Mutating a nanobody against a TfoX N-terminal domain protein

The target was a TfoX N-terminal domain-containing protein from Hyphomicrobiales.

Target sequence: MDAEAIRDVFQAFGSVGIRRMFGGQGIYRDGVMFALESDGALYLKADDETVDRFRDRGSQPFSYRTKDGRTTIMSYWLIPESALDDPEDAADLACAALGAALRSKASGMKKAKKPLSTRRPRKSVSEPAL

Starting nanobody, numbered sequentially along the chain: EVQLVESGGGLVKPGGSLRLSCAASGFSVSVGRLAWFRQAPGKEREFVSKIEYSGSTNYADSVKGRFTISRDNAKNSLYLQMNSLRAEDTAVYYCARLGRRRGIPYIIWGQGTLVTVSS

The two are predicted to dock like this:
């Protein structure tokens, strides 16, 4: 999927940055990666707050095999096919993806200052590592 | 602005062939669901063929085996190759983008190109 096609999908979301990365392209808003493209498919960042939207629409997470033969599953989920021709639906999903990406970034910043006494209940938000 | 411009219509004898073109602007055909429709005089517009994001194609029963839909991402264009034409294929042919707004289906139409199949 070329950059013009990616920008067309996200036209109602607004301006995005696109950069090559290993195995595909990273898609950014204001320096924050919220989506990726691999083998002609778009995947959107999701977390515990947003992932049910993707599951409920029949989506699946991006995965790849590492050199040691393990399957790695990333916190990026296939964009629902119906959103590819619905710019406002794609924009809503992209907003949710940007929110998930920002929450992941904030979580990563907190690990250096994590107090031991603030362990979360099992039902608190859990961001998959990456 | 999204625009679709058809060309290649004309007069052809029964059994002949014609290739319709649709130049797209304002979007990429590589991510669009694209279709051809036709409207004969005094009839409702009817589906002819579509191409999905995957490249999967579908055809109306009346044109299967005779018509071929294709796209060229480099030229940002949609095509309809029409072979073994019959008098009943006489119609205005429309290029269409199949879209949605907040889940509500809508269609962006071209202006149409006339195909006349006559002796």
């Amino acid at each position: 999927m070329d950059a013009e096609a990616i920008r067309d999908v996200f036209q109602a979301f607004g301006s995005v940055g696109i950069r090559r990365m290993f195995g595909g392209q990273g898609i950014y808003r204001d320096g924050v990666m919220f989506a990726l493209e691999s083998d002609g498919a778009l995947y959107l960042k999701a977390d515990d707050e947003t992932v049910d939207r993707f599951r409920d629409r029949g989506s699946q997470p991006f995965s790849y095999r590492t050199k040691d033969g393990r399957t790695t599953i990333m916190s990026y989920w296939l964009i629902p096919e119906s959103a590819l021709d619905d710019p406002e639906d794609a924009a809503d999903l992209a907003c949710a993806a940007l929110g998930a990406a920002l929450r992941s970034k904030a979580s990563g910043m907190k690990k250096a200052k994590k107090p031991l006494s603030t362990r979360r209940p099992r039902k608190s938000v859990s961001e998959p590592a990456l | 602005e999204v625009q679709l411009v058809e060309s290649g219509g004309g007069l052809v004898k029964p059994g002949g062939s014609l290739r319709l073109s649709c130049a797209a602007s304002g979007f990429s055909v590589s991510v669009g669901r694209l279709a051809w429709f036709r409207q004969a005089p005094g009839k409702e517009r009817e589906f002819v063929s579509k191409i999905e994001y995957s490249g999967s194609t579908n055809y109306a029963d009346s044109v299967k085996g005779r018509f071929t839909i294709s796209r060229d991402n480099a030229k940002n264009s949609l095509y309809l190759q029409m072979n073994s034409l019959r008098a009943e294929d006489t119609a205005v042919y429309y290029c269409a983008r199949l879209g949605r707004r907040r889940g509500i289906p809508y269609i962006i139409w071209g202006q149409g190109t006339l195909v006349t199949v006559s002796s």

All structures and binding outcomes here were predicted by computation, and none came from an assay.

The first mutant, R101G, was computed to bind more weakly than the starting design, which remained the template, the best design so far. The binder's Arg101, in CDR3, had only grazed the target's Asp86 and Glu88, yet with glycine the complex could not be modelled reliably. Losing a positive charge near these acids, or loosening the loop, may have been responsible.

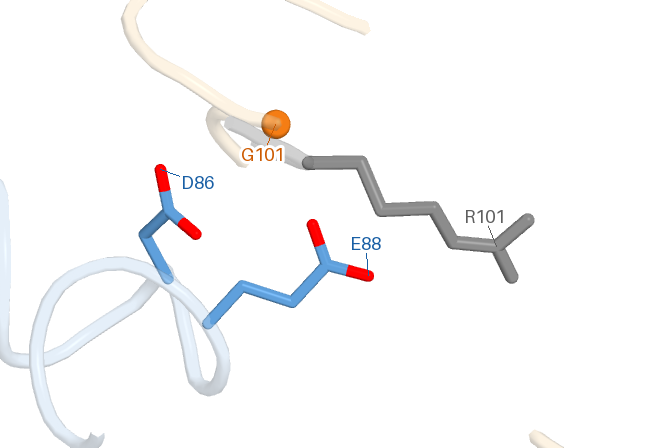
R101G beside the target's Asp86 and Glu88, with old side chains in gray, new ones in orange and target residues in blue. The close-ups each come from a single predicted structure, whose polar contacts are dashed; the text goes by what most predictions agree on, which may be fewer bonds.

R97G was flagged as probably looser than the template and was dropped. Arg97, at the start of the binder's CDR3, had no consistent contact with the target, but the mutant found no dependable binding position. The contacts did not explain the loss.

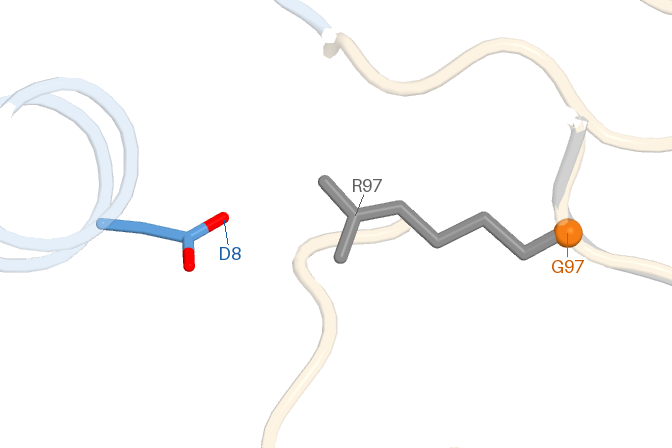
R97G laid onto the template's pose, with the target's Asp8.

Under F27R+G99R+R102Y, the interface was predicted to become stronger, and this mutant became the template. In the binder's CDR3, Gly99 had brushed the target's Asp85, whereas Arg99 rested against its Pro87. Tyr102 kept the old arginine's backbone hydrogen bond to target Asp86 and its packing against Glu88. In CDR1, Phe27 had skimmed target Asp8, and Arg27 had no regular partner. The new packing at position 99 was a plausible contributor, but the mutations came together and none could take the credit alone.

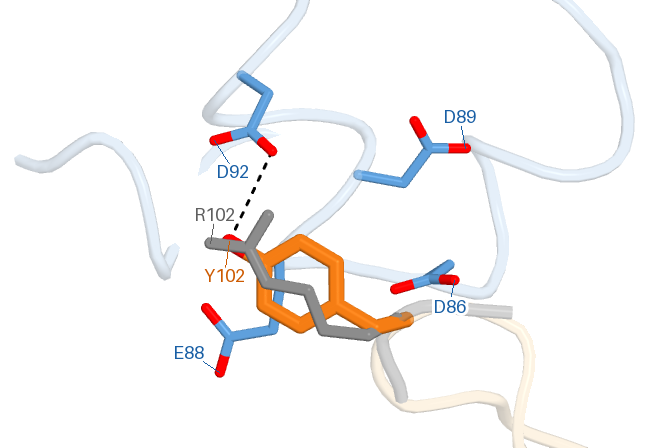
R102Y with the target's Asp86, Glu88, Asp89 and Asp92.

For Y53K, predicted affinity went sharply down, and the template stayed. The binder's Tyr53, in CDR2, had lain against the target's Glu81, Leu84 and Asp85, hydrogen bonding to the backbone of the latter two. With lysine, no convincing complex emerged. A positive charge alone apparently could not replace those interactions, even beside acidic residues.

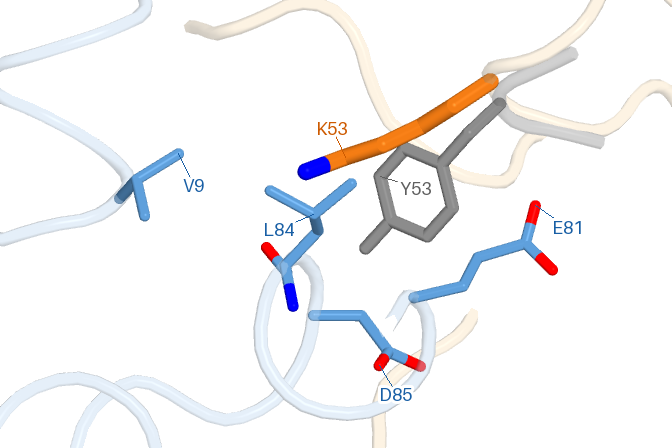
Y53K laid onto the template's pose, with the target's Val9, Glu81, Leu84 and Asp85.

If S28D were made, the prediction said, binding would probably be compromised, so serine stayed. Ser28 in the binder's CDR1 had sat against target Ala5, while aspartate only skirted Glu4 and Asp8, whose negative charges may have repelled it. Elsewhere, binder Arg99 gained a salt bridge to target Asp8 and binder Arg101 settled against Glu88, but binder Val31 lost touch with target Met1.

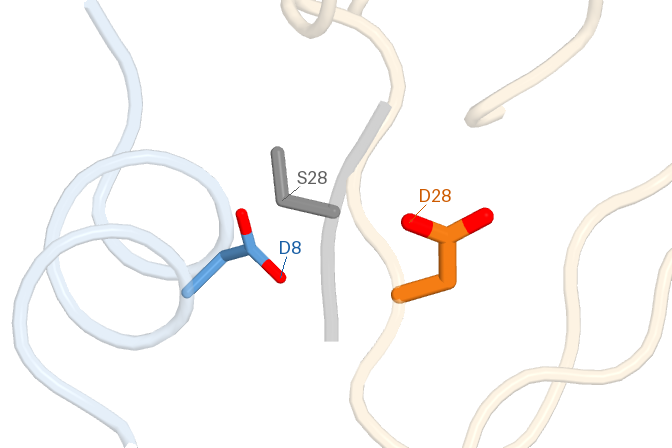
S28D near the target's Asp8, with the old binder laid onto the new pose.

The computed result for S28M+R100M+G103K was weaker binding, and none of these mutations was kept. The binder's Met28 traded packing on target Ala5 for a glancing contact with Asp8. In CDR3, Met100 preserved the backbone-to-backbone hydrogen bond with target Asp85 and the packing on Asp86, but lost arginine's salt bridge to Asp85. Lys103 kept its backbone bond to Asp86 while bringing a positive charge close to the target's Arg57. Any of these costs could have outweighed the new contact between binder Tyr102 and target Asp89.

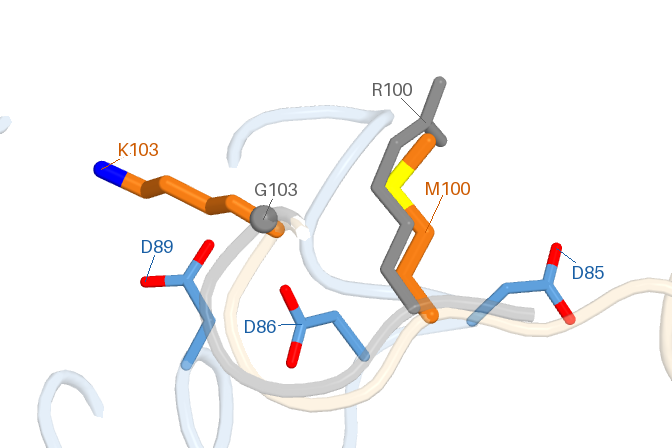
R100M+G103K with the target's Asp85, Asp86 and Asp89.

Y53R+R97E came out as probably indistinguishable from the template, which was retained. The binder's Arg53 gave up tyrosine's hydrogen bonds to the target backbone, but formed salt bridges with Glu81 and Asp85 and still packed against Leu84 and Asp85. Binder Arg97 had a salt bridge to target Asp8 in this template, and glutamate abolished it. In CDR1, Arg27 and Ser28 gained hydrogen bonds to target Leu84 and Asp8, respectively, while Val31 left Met1. A gain from one mutation may have cancelled a loss from the other.

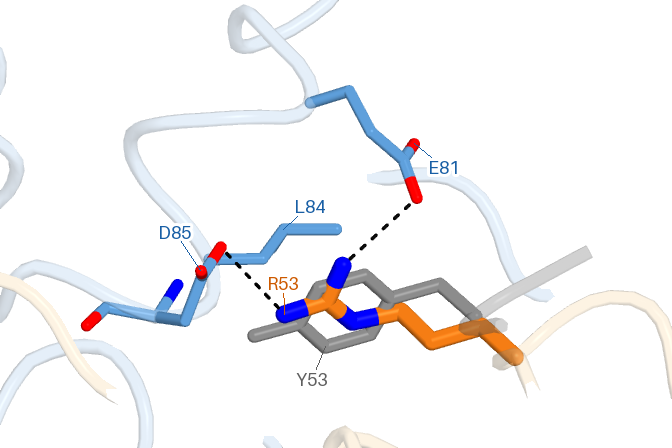
Y53R with the target's Glu81, Leu84 and Asp85.

Under R27L+Y53H+L98K, the modelled interface became neither stronger nor weaker, leaving the template unchanged. Of tyrosine's contacts, the binder's His53 kept only the packing on target Leu84. Binder Leu27 just reached target Asp8, and Lys98 in CDR3 stayed as marginal to target Asp85 as leucine had been. Val31 again left the target's Met1, but target Asp8 picked up a backbone hydrogen bond and packing from binder Ser28 and a salt bridge from Arg99, which may have compensated.

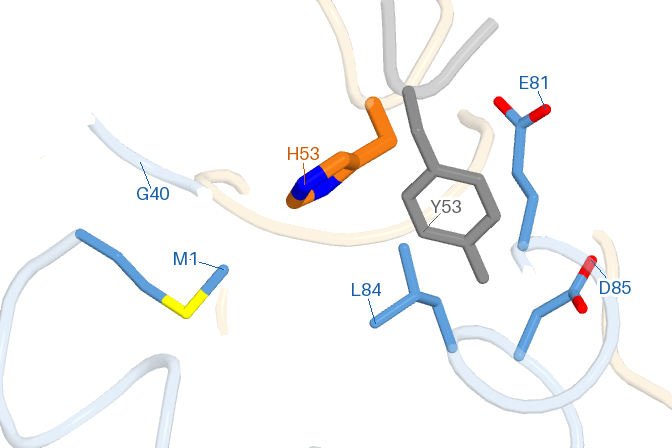
Y53H with the target's Met1, Gly40, Glu81, Leu84 and Asp85.

For Y53R alone, predicted affinity went sharply up, making this the new template. Like tyrosine, the binder's Arg53 packed against target Leu84 and Asp85 and hydrogen bonded to the Leu84 backbone, and it added a salt bridge to Asp85. In CDR3, Arg99 paired with target Asp8, Arg101 met Glu88 and Tyr102 met Asp89, although Val31 in CDR1 lost Met1.

Arginine's flat guanidinium group can pack and donate hydrogen bonds over a broader area than lysine's amine, which may explain why the same charge fared so differently. The comparison with Y53R+R97E also isolated R97E as costly, plausibly because it put an acid where target Asp8 had found a positive partner.

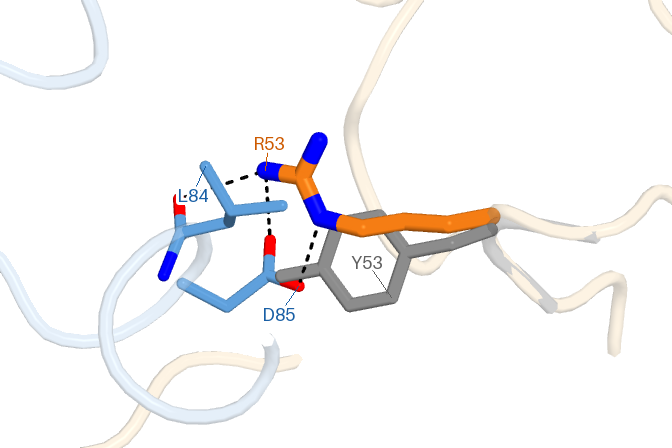
Y53R with the target's Leu84 and Asp85, the old binder laid onto the new pose.

S28Y was flagged as a probably looser binder and was set aside. The binder's Ser28 had nestled against target Glu4 and Ala5. Tyrosine lay farther along that helix, on Arg7, Asp8 and Gln11, and binder Arg27 lost its packing against Asp8. Together with the aspartate and methionine mutants, this suggested that a small side chain suited position 28.

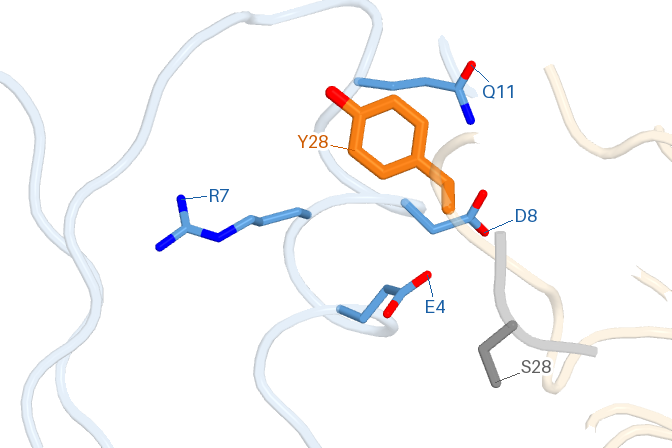
S28Y with the target's Glu4, Arg7, Asp8 and Gln11, the old binder laid onto the new pose.

If R99G were made, binding was expected to be badly compromised, so arginine stayed. This reversion removed the binder's salt bridge from position 99 to target Asp8 and its packing on Pro87, leaving a faint contact with Asp85. Binder Arg53 and Arg101 also lost contacts, while Ser28 and Val31 gained some with target Asp8. As a single mutation, it showed how much Arg99 mattered in this template, probably because its long side chain spanned two separate stretches of the target.

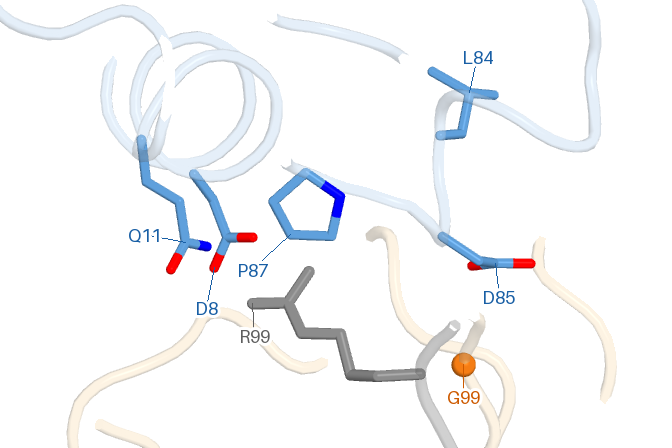
R99G with the target's Asp8, Gln11, Leu84, Asp85 and Pro87.

Much weaker binding was computed for R33L+L98T, and the pair was discarded. The binder's Arg33, in CDR1, had pressed against target Asp85, which Leu98 only grazed. The mutant could not be placed on the target with confidence. Removing a positive charge beside Asp85 was a likely cause, though the effect of Thr98 could not be separated out.

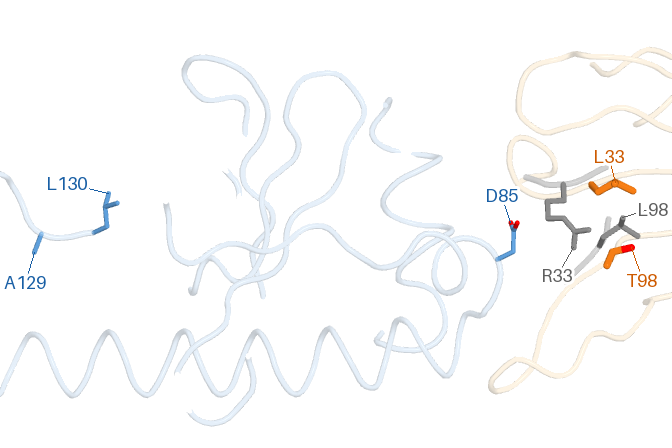
R33L+L98T with the target's Asp85, Ala129 and Leu130.

Under R27F+Y102R, the interface was predicted to become far weaker, and the template held. Both mutations restored starting residues. The binder's Arg27 had packed against target Asp8, whereas phenylalanine merely brushed Glu4 and Asp8, and binder Arg99 lost its salt bridge there too. Binder Tyr102 had lain across target Glu88, Asp89 and Asp92, hydrogen bonding to Asp92. Arginine kept the backbone bond to Asp86 and the packing on Glu88, and formed salt bridges with Glu88 and Asp92. New charge pairs thus did not guarantee a better prediction, although the loss could not be assigned to either mutation alone.

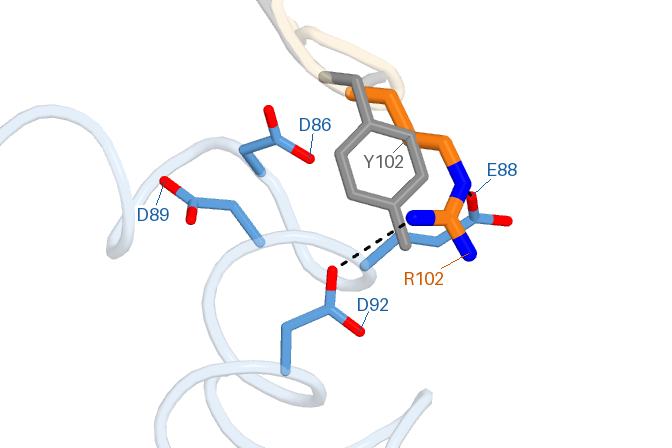
Y102R with the target's Asp86, Glu88, Asp89 and Asp92.

With E52T+R101K, predicted affinity went up, and both mutations entered the template. Neither glutamate nor threonine at position 52, in the binder's CDR2, made lasting contact with the target, and Lys101 packed against target Glu88 as arginine had. Binder Val31 gained packing on target Met1 and Val9, and Arg33 formed a salt bridge with Asp85, while binder Arg53 lost its Asp85 contacts and its hydrogen bond to Leu84. Removing a negative charge near an acidic surface may have helped, but neither mutation was tested alone.

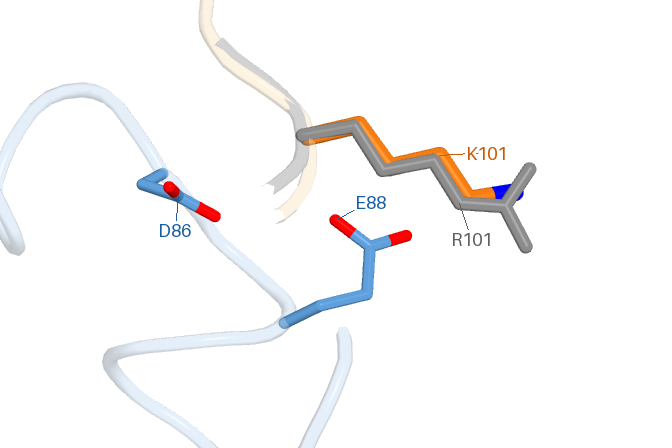
R101K with the target's Asp86 and Glu88.

If R53Y were made at this point, the prediction said, binding would probably be severely compromised, so it was not adopted. The binder's Arg53 now hydrogen bonded to the backbone of target Gly40 and leaned on Leu84. Tyrosine did both, adding packing on Met1 and a backbone hydrogen bond to Glu81, so the local contacts did not explain the drop. The cost may have lain in the lost positive charge or in CDR3, where Lys101 left target Glu88 and Tyr102 lost its packing on Asp89 and its hydrogen bond to Asp92.

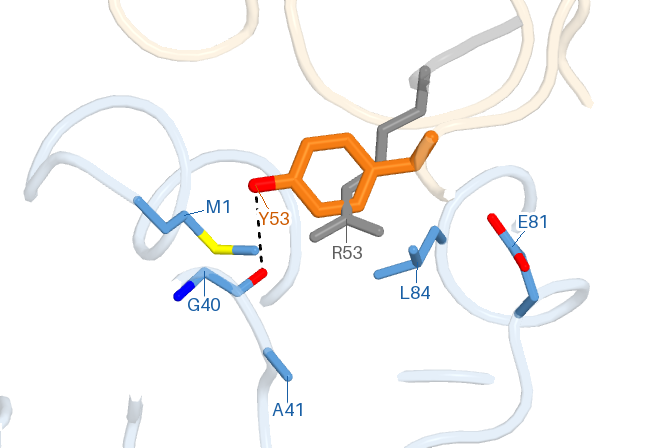
R53Y with the target's Met1, Gly40, Ala41, Glu81 and Leu84.

The best design overall carried F27R+E52T+Y53R+G99R+R101K+R102Y and was predicted to bind far better than the starting nanobody, with a confidently modelled interface.

Final sequence: EVQLVESGGGLVKPGGSLRLSCAASGRSVSVGRLAWFRQAPGKEREFVSKITRSGSTNYADSVKGRFTISRDNAKNSLYLQMNSLRAEDTAVYYCARLRRKYGIPYIIWGQGTLVTVSS

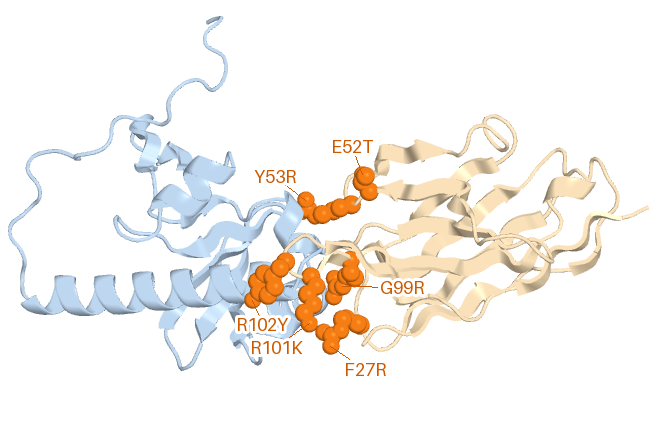
The final complex, with the target in pale blue, the binder in pale orange and side chains that differ from the start as orange spheres.

The predictions favored a positively charged binder that engaged both the target's helix around Asp8 and its acidic stretch from Asp85 to Asp92. The clearest preferences were for arginine at binder position 53, against target Gly40 and Leu84, and at 99, between Asp8 and Pro87. The binder's Arg33 and Arg100 formed salt bridges with Asp85, and Arg97 with Asp8. The CDR3 backbone at 100, 102 and 103 hydrogen bonded to target Asp85 or Asp86. The best designs also had lysine or arginine at 101 against Glu88, tyrosine at 102 together with arginine at 27, and a small serine at 28, with Val31 supplying hydrophobic packing in the final complex.

The predictions disfavored glycine at binder positions 97, 99 and 101, acids at 28 or 97, bulk at 28, and lysine or a return to tyrosine at 53. Combinations that removed Arg33 or Arg100, or placed a lysine at 103 near the target's Arg57, also fared worse. Positive charge appeared to help most when the side chain carrying it also had the shape to pack and hydrogen bond at its site.